The surface this binder covers combines a hydrophobic patch of methionine and leucine with a rim of lysine and arginine side chains, bordered by loops. It belongs to a YbaK/aminoacyl-tRNA synthetase-associated domain-containing protein from Burkholderiaceae, and the binder is a helical miniprotein of 91 residues.

Target: MDFLIAEKINHRVMVHPPEGQTVAASLLRGHSVEQAAKCMVVEVKHDNGELSYALAVVSGHRRVALKKVADCFRGVKAKLAPSHVASQLTRCTMGAVPPISFDDRLQVVVDRDLLPTPEIVFSAGRLDVSIGVDTGIYLNAIRHQIGSISE

Starting binder: MRFFFSKEFLEEYDALYERIMRALRGGESSADFLRGIYELSDLLSELEDDDELEEFQNLLQDAMFSDPPDAIRVIEELNRIFREWYRRRNR

Predicted structure:
Amino acid sequence: MDFLIAEKINHRVMVHPPEGQTVAASLLRGHSVEQAAKCMVVEVKHDNGELSYALAVVSGHRRVALKKVADCFRGVKAKLAPSHVASQLTRCTMGAVPPISFDDRLQVVVDRDLLPTPEIVFSAGRLDVSIGVDTGIYLNAIRHQIGSISE
Amino acid sequence: MRFFFSKEFLEEYDALYERIMRALRGGESSADFLRGIYELSDLLSELEDDDELEEFQNLLQDAMFSDPPDAIRVIEELNRIFREWYRRRNR
Repeated sequence: MDFLIAEKINHRVMVHPPEGQTVAASLLRGHSVEQAAKCMVVEVKHDNGELSYALAVVSGHRRVALKKVADCFRGVKAKLAPSHVASQLTRCTMGAVPPISFDDRLQVVVDRDLLPTPEIVFSAGRLDVSIGVDTGIYLNAIRHQIGSISE
Repeated sequence: MRFFFSKEFLEEYDALYERIMRALRGGESSADFLRGIYELSDLLSELEDDDELEEFQNLLQDAMFSDPPDAIRVIEELNRIFREWYRRRNR
């Protein structure tokens, strides 16, 4: 929330009962599941043993393809980041992670299939607050790469 | 690989499975459910580089982003697949 205000990004705020699951959250917000930005912290292992971290952003009706995330980072394999690492990198409650990185170690990768969606909806770091932002405005506001990371 | 499927591994799996299902059936905070999901993901990741393990991670992701009734069905399916896979590896 504070990032959007500080960067003067047009957005709308929705307050609702706490919910961390994308389908239920979309119903509470009155939006389609396709508008929901599903955010997942992914750990990528490289062939030299090093680890890197991605914030994978896909449409709520799609699944993050972990192998494709690894490919985007030229890694060997990927998995869900350990809970404590994800919490440290996002400073968020699990289930409320927005599609915004505040840590240079967490690189945002946005799924190509999300791009046609006019507005995305996501959690604002709290289970009871959601944000809607024009997709083009969102993409221009944050450092990211585009990838084919869903299935 | 067989040492990863020790009695201790199965006991940890069973404890996490029951914890996750308890959280889903209780209709309580999603934080406990999601913590359990991440811990189960960590445990199953010790089985590294198995195509069947990719299916487990996909099911965990599906459960994370489902409402409780659907998440219950997904976790029950994960358990069925895990039990079959475990049995095949320990015959």

At the outset, the binder's second and third helices lie across the target's M40, L80 and M94, while its aspartates pair with the target's R63, K77 and K79. All structures and binding outcomes here are computed, not measured. Each step makes substitutions in the incumbent, the best binder so far, and is judged against it.

## Step 1: Positions 38, 45 and 62

In Y38→R + S45→R + D62→T, the original tyrosine rests on the target's L80, S83 and M94, the serine meets its K79, and the aspartate forms a salt bridge with its R63. The combination is predicted to weaken binding and is dropped. The binder shifts, and its R45 pairs with the target's E43 but sits near the like-charged K79. That repulsion and the lost bridge to R63 are plausible costs.

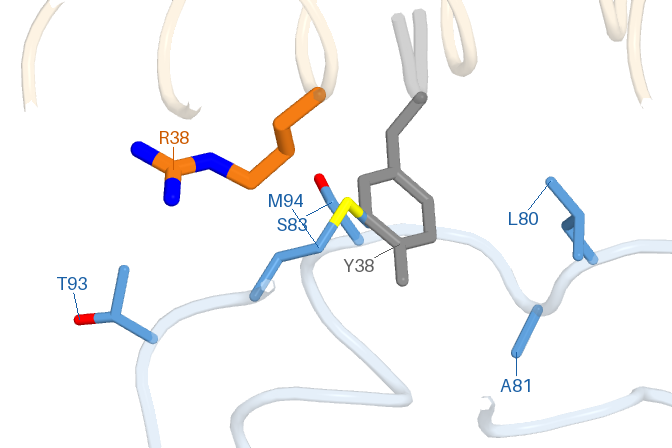
Y38→R beside the target's L80, S83 and M94, with the old side chain gray, the new one orange and target residues blue. Each close-up shows one of several predicted models, with close polar atoms joined by dashes; the text follows the consensus of the predictions, so the two can differ.

## Step 2: Two aromatic residues

Y38→M + F65→W changes the same tyrosine and a phenylalanine lying against the target's K38 and M40. Predicted affinity is higher, making this the incumbent. The binder resettles, with M38 still touching the target's S83 and M94, and W65 reaching its V23, A24 and L27 as well as K38. The larger ring may bury more hydrophobic surface, though neither substitution is tested alone.

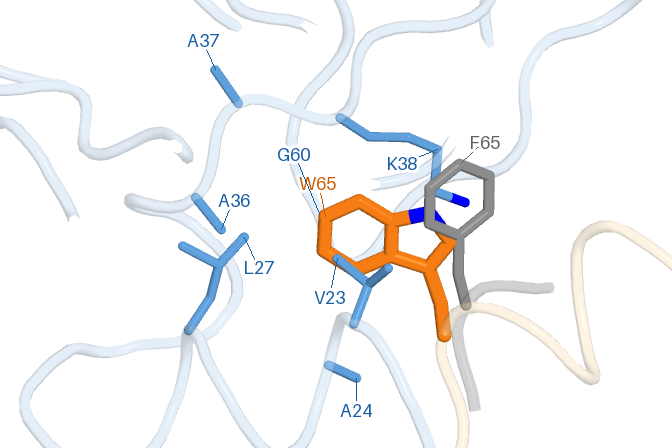
F65→W with the target's V23, A24, L27 and K38.

## Step 3: A loop and helix 4

Before D50→P + P68→D + A71→G, the binder's D50 has no lasting partner, P68 leans on the target's Q21, and A71 grazes its T22. The modelled interaction gets weaker, so the incumbent stays. None of the new residues holds the target, and W65 loses the target's V23. Trading proline and alanine away may loosen helix 4.

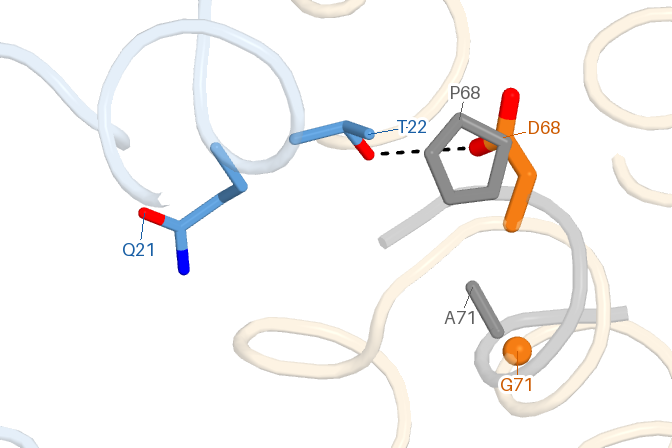
P68→D and A71→G near the target's Q21 and T22.

## Step 4: Helices 2 and 3

F33→H + L34→Y + N58→M replaces residues touching, respectively, the target's T22, its V23, G95 and L127, and its R63. This variant is expected to be a weaker binder and is set aside. Y34 hydrogen-bonds to the target's backbone at G20 and Q21, but the binder moves and W65 leaves the target's V23 and A24. The polar gains may not repay the lost hydrophobic contact.

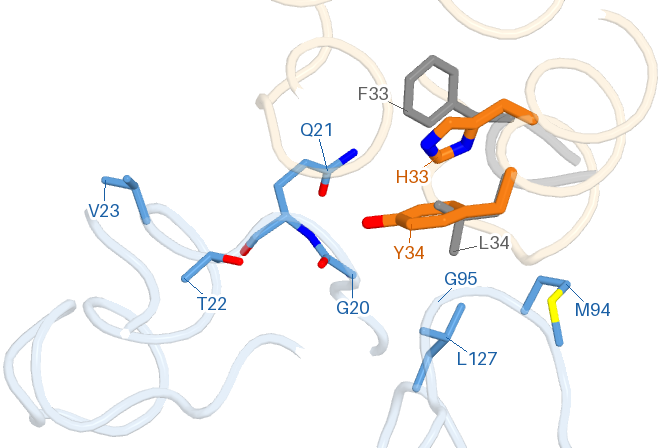
L34→Y and F33→H alongside the target's G20 to V23, G95 and L127.

## Step 5: Positions 39 and 69

E39→A + P69→E alters two residues with no consistent hold on the target. Predicted affinity is essentially unchanged, and the incumbent remains. The replacements make no lasting contact either, which probably explains the indifference.

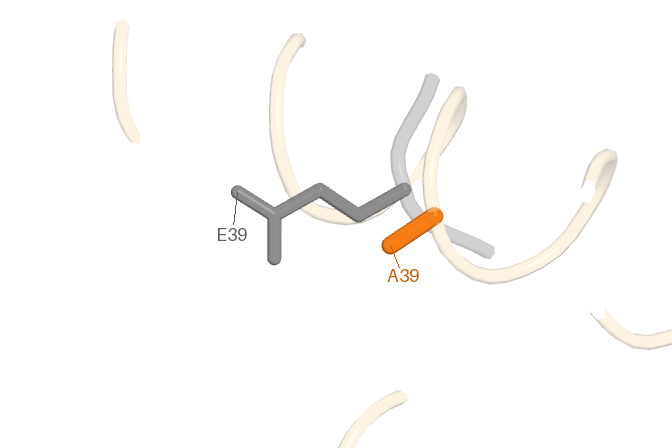
E39→A, with no target residue near enough to draw.

## Step 6: Positions 33, 57 and 68

With F33→Y + Q57→N + P68→L, the outgoing phenylalanine touches the target's T22, the glutamine its L66, K79 and L80, and the proline its Q21. The changes are predicted to destabilize the complex and are not kept. Y33 disengages, L68 only brushes the target's Q21, and the shorter N57 no longer reaches its K79. Several small losses may add up.

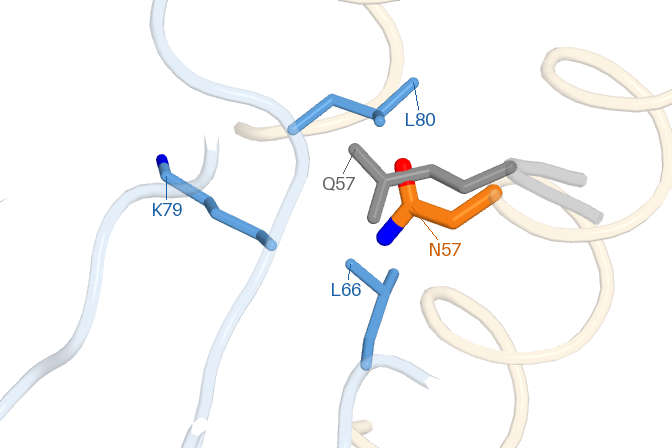
Q57→N among the target's L66, K79 and L80.

## Step 7: Positions 30, 33 and 64

S30→V + F33→R + M64→F removes a serine hydrogen-bonded to the target's backbone at G20 and T22, the phenylalanine on its T22, and a methionine touching its M94 and backbone-bonded to its V23. The set is predicted to strengthen binding and becomes the incumbent. V30 nestles against the target's P18, E19 and L127, while F64 spans its M40, M94 and G95. R33 has no regular partner, and W65 gives up the target's V23 and A24. Aromatic rings suit methionine-rich surfaces, so F64 is a likely contributor, though not an isolated one.

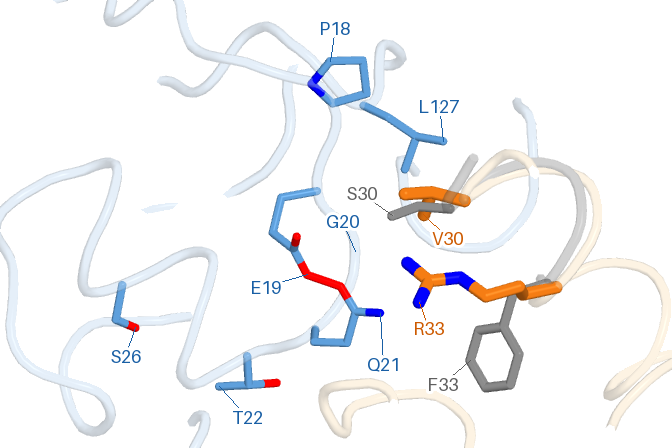
S30→V and F33→R by the target's P18 to T22 and L127.

## Step 8: Helix 1 and a loop

In F9→H + D50→E, the binder's F9 is off the interface, while D50 now forms a salt bridge with the target's K77. The modelled interaction holds about level, leaving the incumbent in place. Neither new residue engages the target, suggesting that this bridge is dispensable.

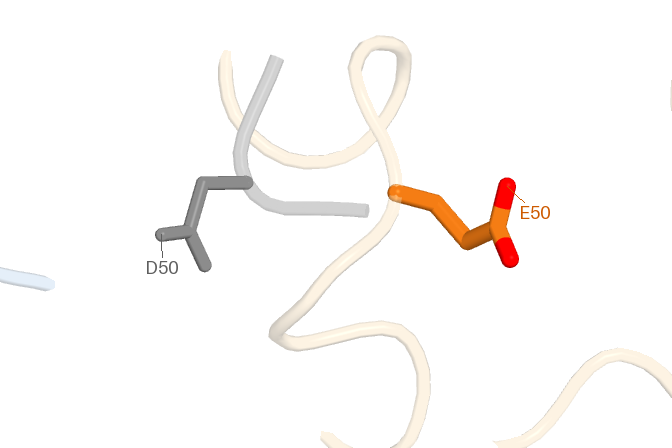
D50→E, with the old binder laid onto the new pose and no target residue within drawing range.

## Step 9: From position 45 to 66

S45→G + D50→E + L60→I + S66→A involves a serine against the target's K79, the aspartate paired with its K77, an unengaged leucine, and a serine skimming its Q21. Together they are predicted to stabilize the complex, and all are carried forward. The backbone of G45 hydrogen-bonds to the target's K79, and I60 reaches its L80. The binder's E48 gains salt bridges to the target's K45 and K79 and a backbone hydrogen bond to its K77. Glycine may make room for this approach and isoleucine may add packing, whereas D50→E looked neutral in step 8.

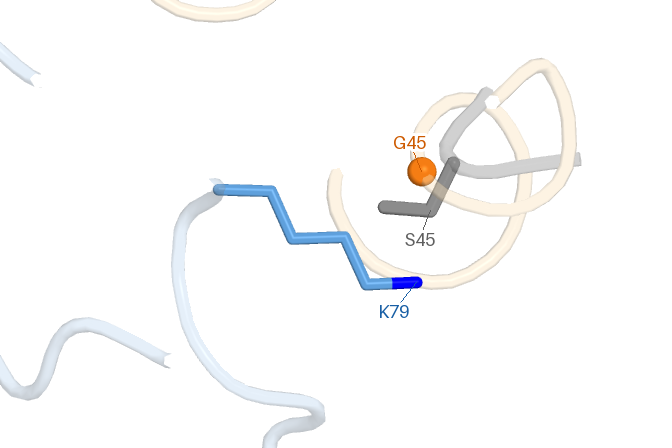
S45→G next to the target's K79.

## Step 10: From position 41 to 67

S41→H + E48→L + W65→V + D67→E changes the glutamate bridging the target's K45 and K79, the tryptophan on its K38 and M40, and residues just grazing its L80 and Q21. Predicted affinity is far lower, and the variant is discarded. H41 hydrogen-bonds to the target's L80 backbone, but L48 disengages, V65 misses the target's M40, and the binder's G45 and D49 lose their lysine partners. Losing charge pairing and hydrophobic bulk together probably explains the size of the drop.

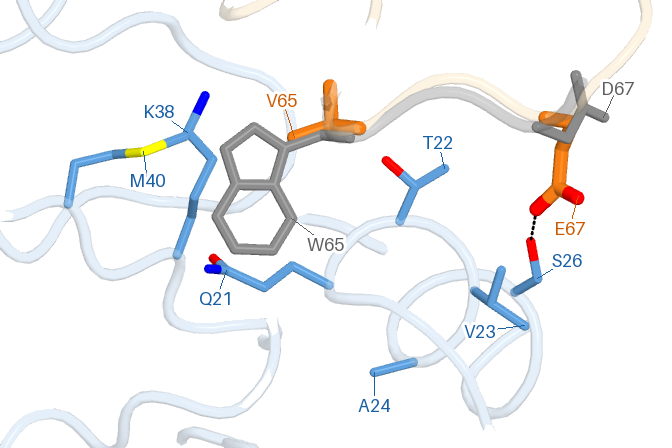
W65→V and D67→E near the target's Q21 to A24, K38 and M40.

## Step 11: Positions 25 and 74

R25→E + V74→I concerns residues in helices 1 and 4, both clear of the target. The variant is expected to bind about as well as the incumbent, which stays. Both sites remain out of contact, presumably why even a charge reversal goes unnoticed.

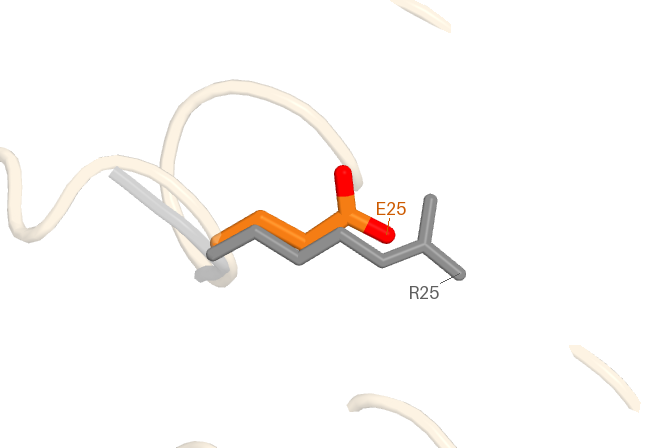
R25→E, with no target residue close enough to show.

## Step 12: Positions 19, 59 and 77

None of the residues replaced in R19→E + L59→F + E77→R regularly touches the target. Predicted affinity hardly moves, so the incumbent is retained. The new residues stay unengaged, but the binder's E48 loses its lysine contacts while its D51 pairs with the target's K67. One charge pairing may compensate for another.

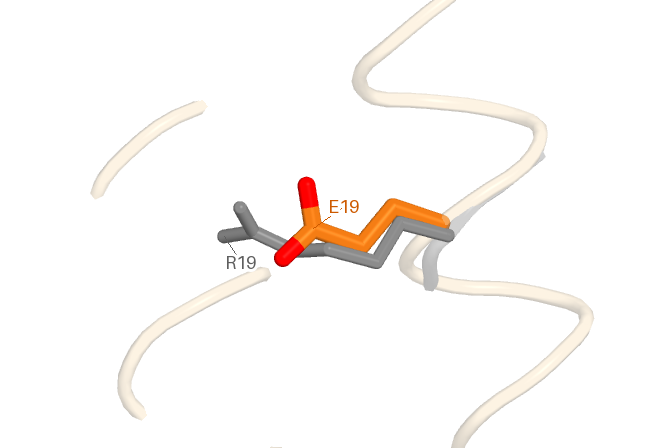
R19→E, without any target residue in drawing range.

## Step 13: Positions 14 and 74

D14→N + V74→I again changes residues outside the interface. The modelled interaction is much the same, and the incumbent stands. No contacts change, consistent with tolerance of conservative swaps here.

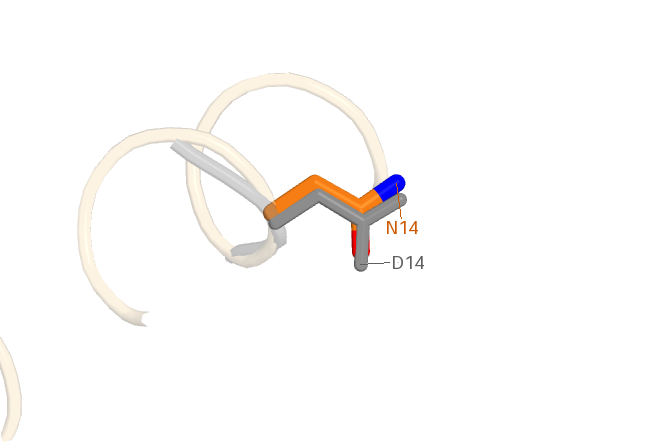
D14→N, with no target residue nearby to draw.

## Step 14: Along helix 3

Before Q57→A + N58→F + D62→K + F64→I, the binder's Q57 touches the target's L66 and K79, N58 and D62 engage its R63, and F64 covers its M40, M94 and G95. The result is expected to be a weaker binder and is not adopted. F58 adds contact with the target's A65 and E151, but K62 cannot pair with its R63, A57 loses its K79, and I64 retains only its M40. The missing bridge and thinner hydrophobic cover are likely causes.

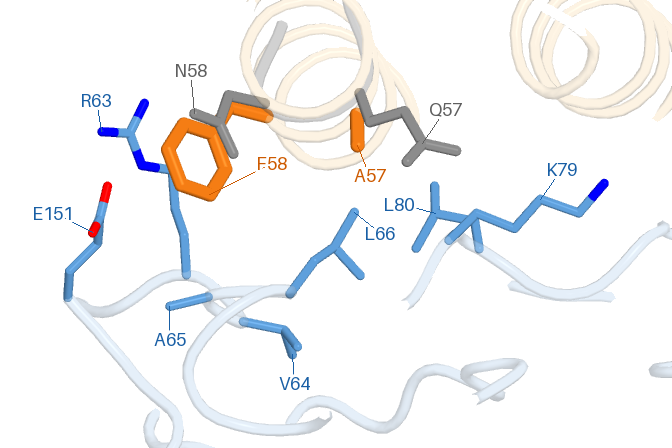
N58→F and Q57→A with the target's R63 to L66, K79, L80 and E151.

## Step 15: Positions 45 and 60

G45→E + I60→Y replaces the glycine hydrogen-bonded to the target's K79 and the isoleucine on its L80. Binding is predicted to weaken sharply, so the incumbent holds. E45 forms a salt bridge with the target's K79 and Y60 still meets its L80, but the binder's E48 loses the target's K45 and K77, and Q61 loses its contact with that L80. The bulkier side chains may crowd their neighbours out of position.

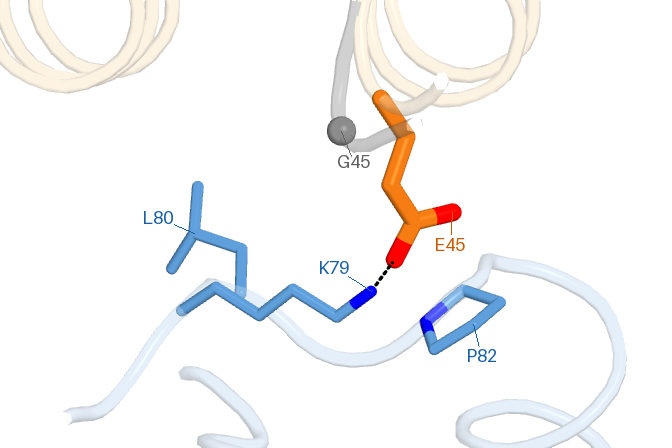
G45→E beside the target's K79, L80 and P82.

## What the target wants

The best design comes from step 9 and carries the substitutions of steps 2, 7 and 9. Its predicted affinity is far higher than the starting binder's, and its interface is modelled with confidence.

Final binder: MRFFFSKEFLEEYDALYERIMRALRGGESVADRLRGIMELSDLLGELEDEDELEEFQNLIQDAFWADPPDAIRVIEELNRIFREWYRRRNR

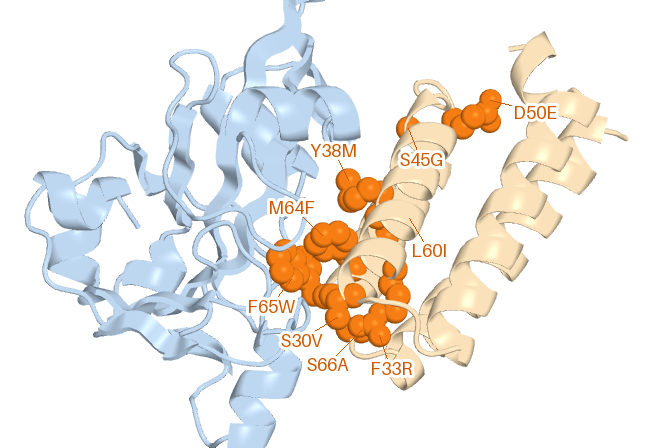
The final complex, target pale blue and binder pale orange, with side chains that differ from the start as orange spheres.

Since the substitutions came in groups, preferences at single positions are inferences. The predictions favor a hydrophobic centre, with the binder's aromatic F64 and W65 over the target's M40 and neighbouring surface, M38 on its M94, I60 on its L80, and V30 by its L127.

Around that centre, they favor acidic binder residues facing the target's basic rim: E48 at K45 and K79, D49 at K77, and D62 at R63. The binder's Q57 reaches the target's L66 and K79, while its D42 and Q61 hydrogen-bond to the target's backbone at S83 and V64. Glycine appears to suit binder position 45.

The predictions argue against long side chains of either charge at binder position 45, tyrosine at 60, removal of the acids at 48 and 62, and small branched residues in place of the rings at 64 and 65. The positions tried in helix 1, away from the target, seem largely free to vary.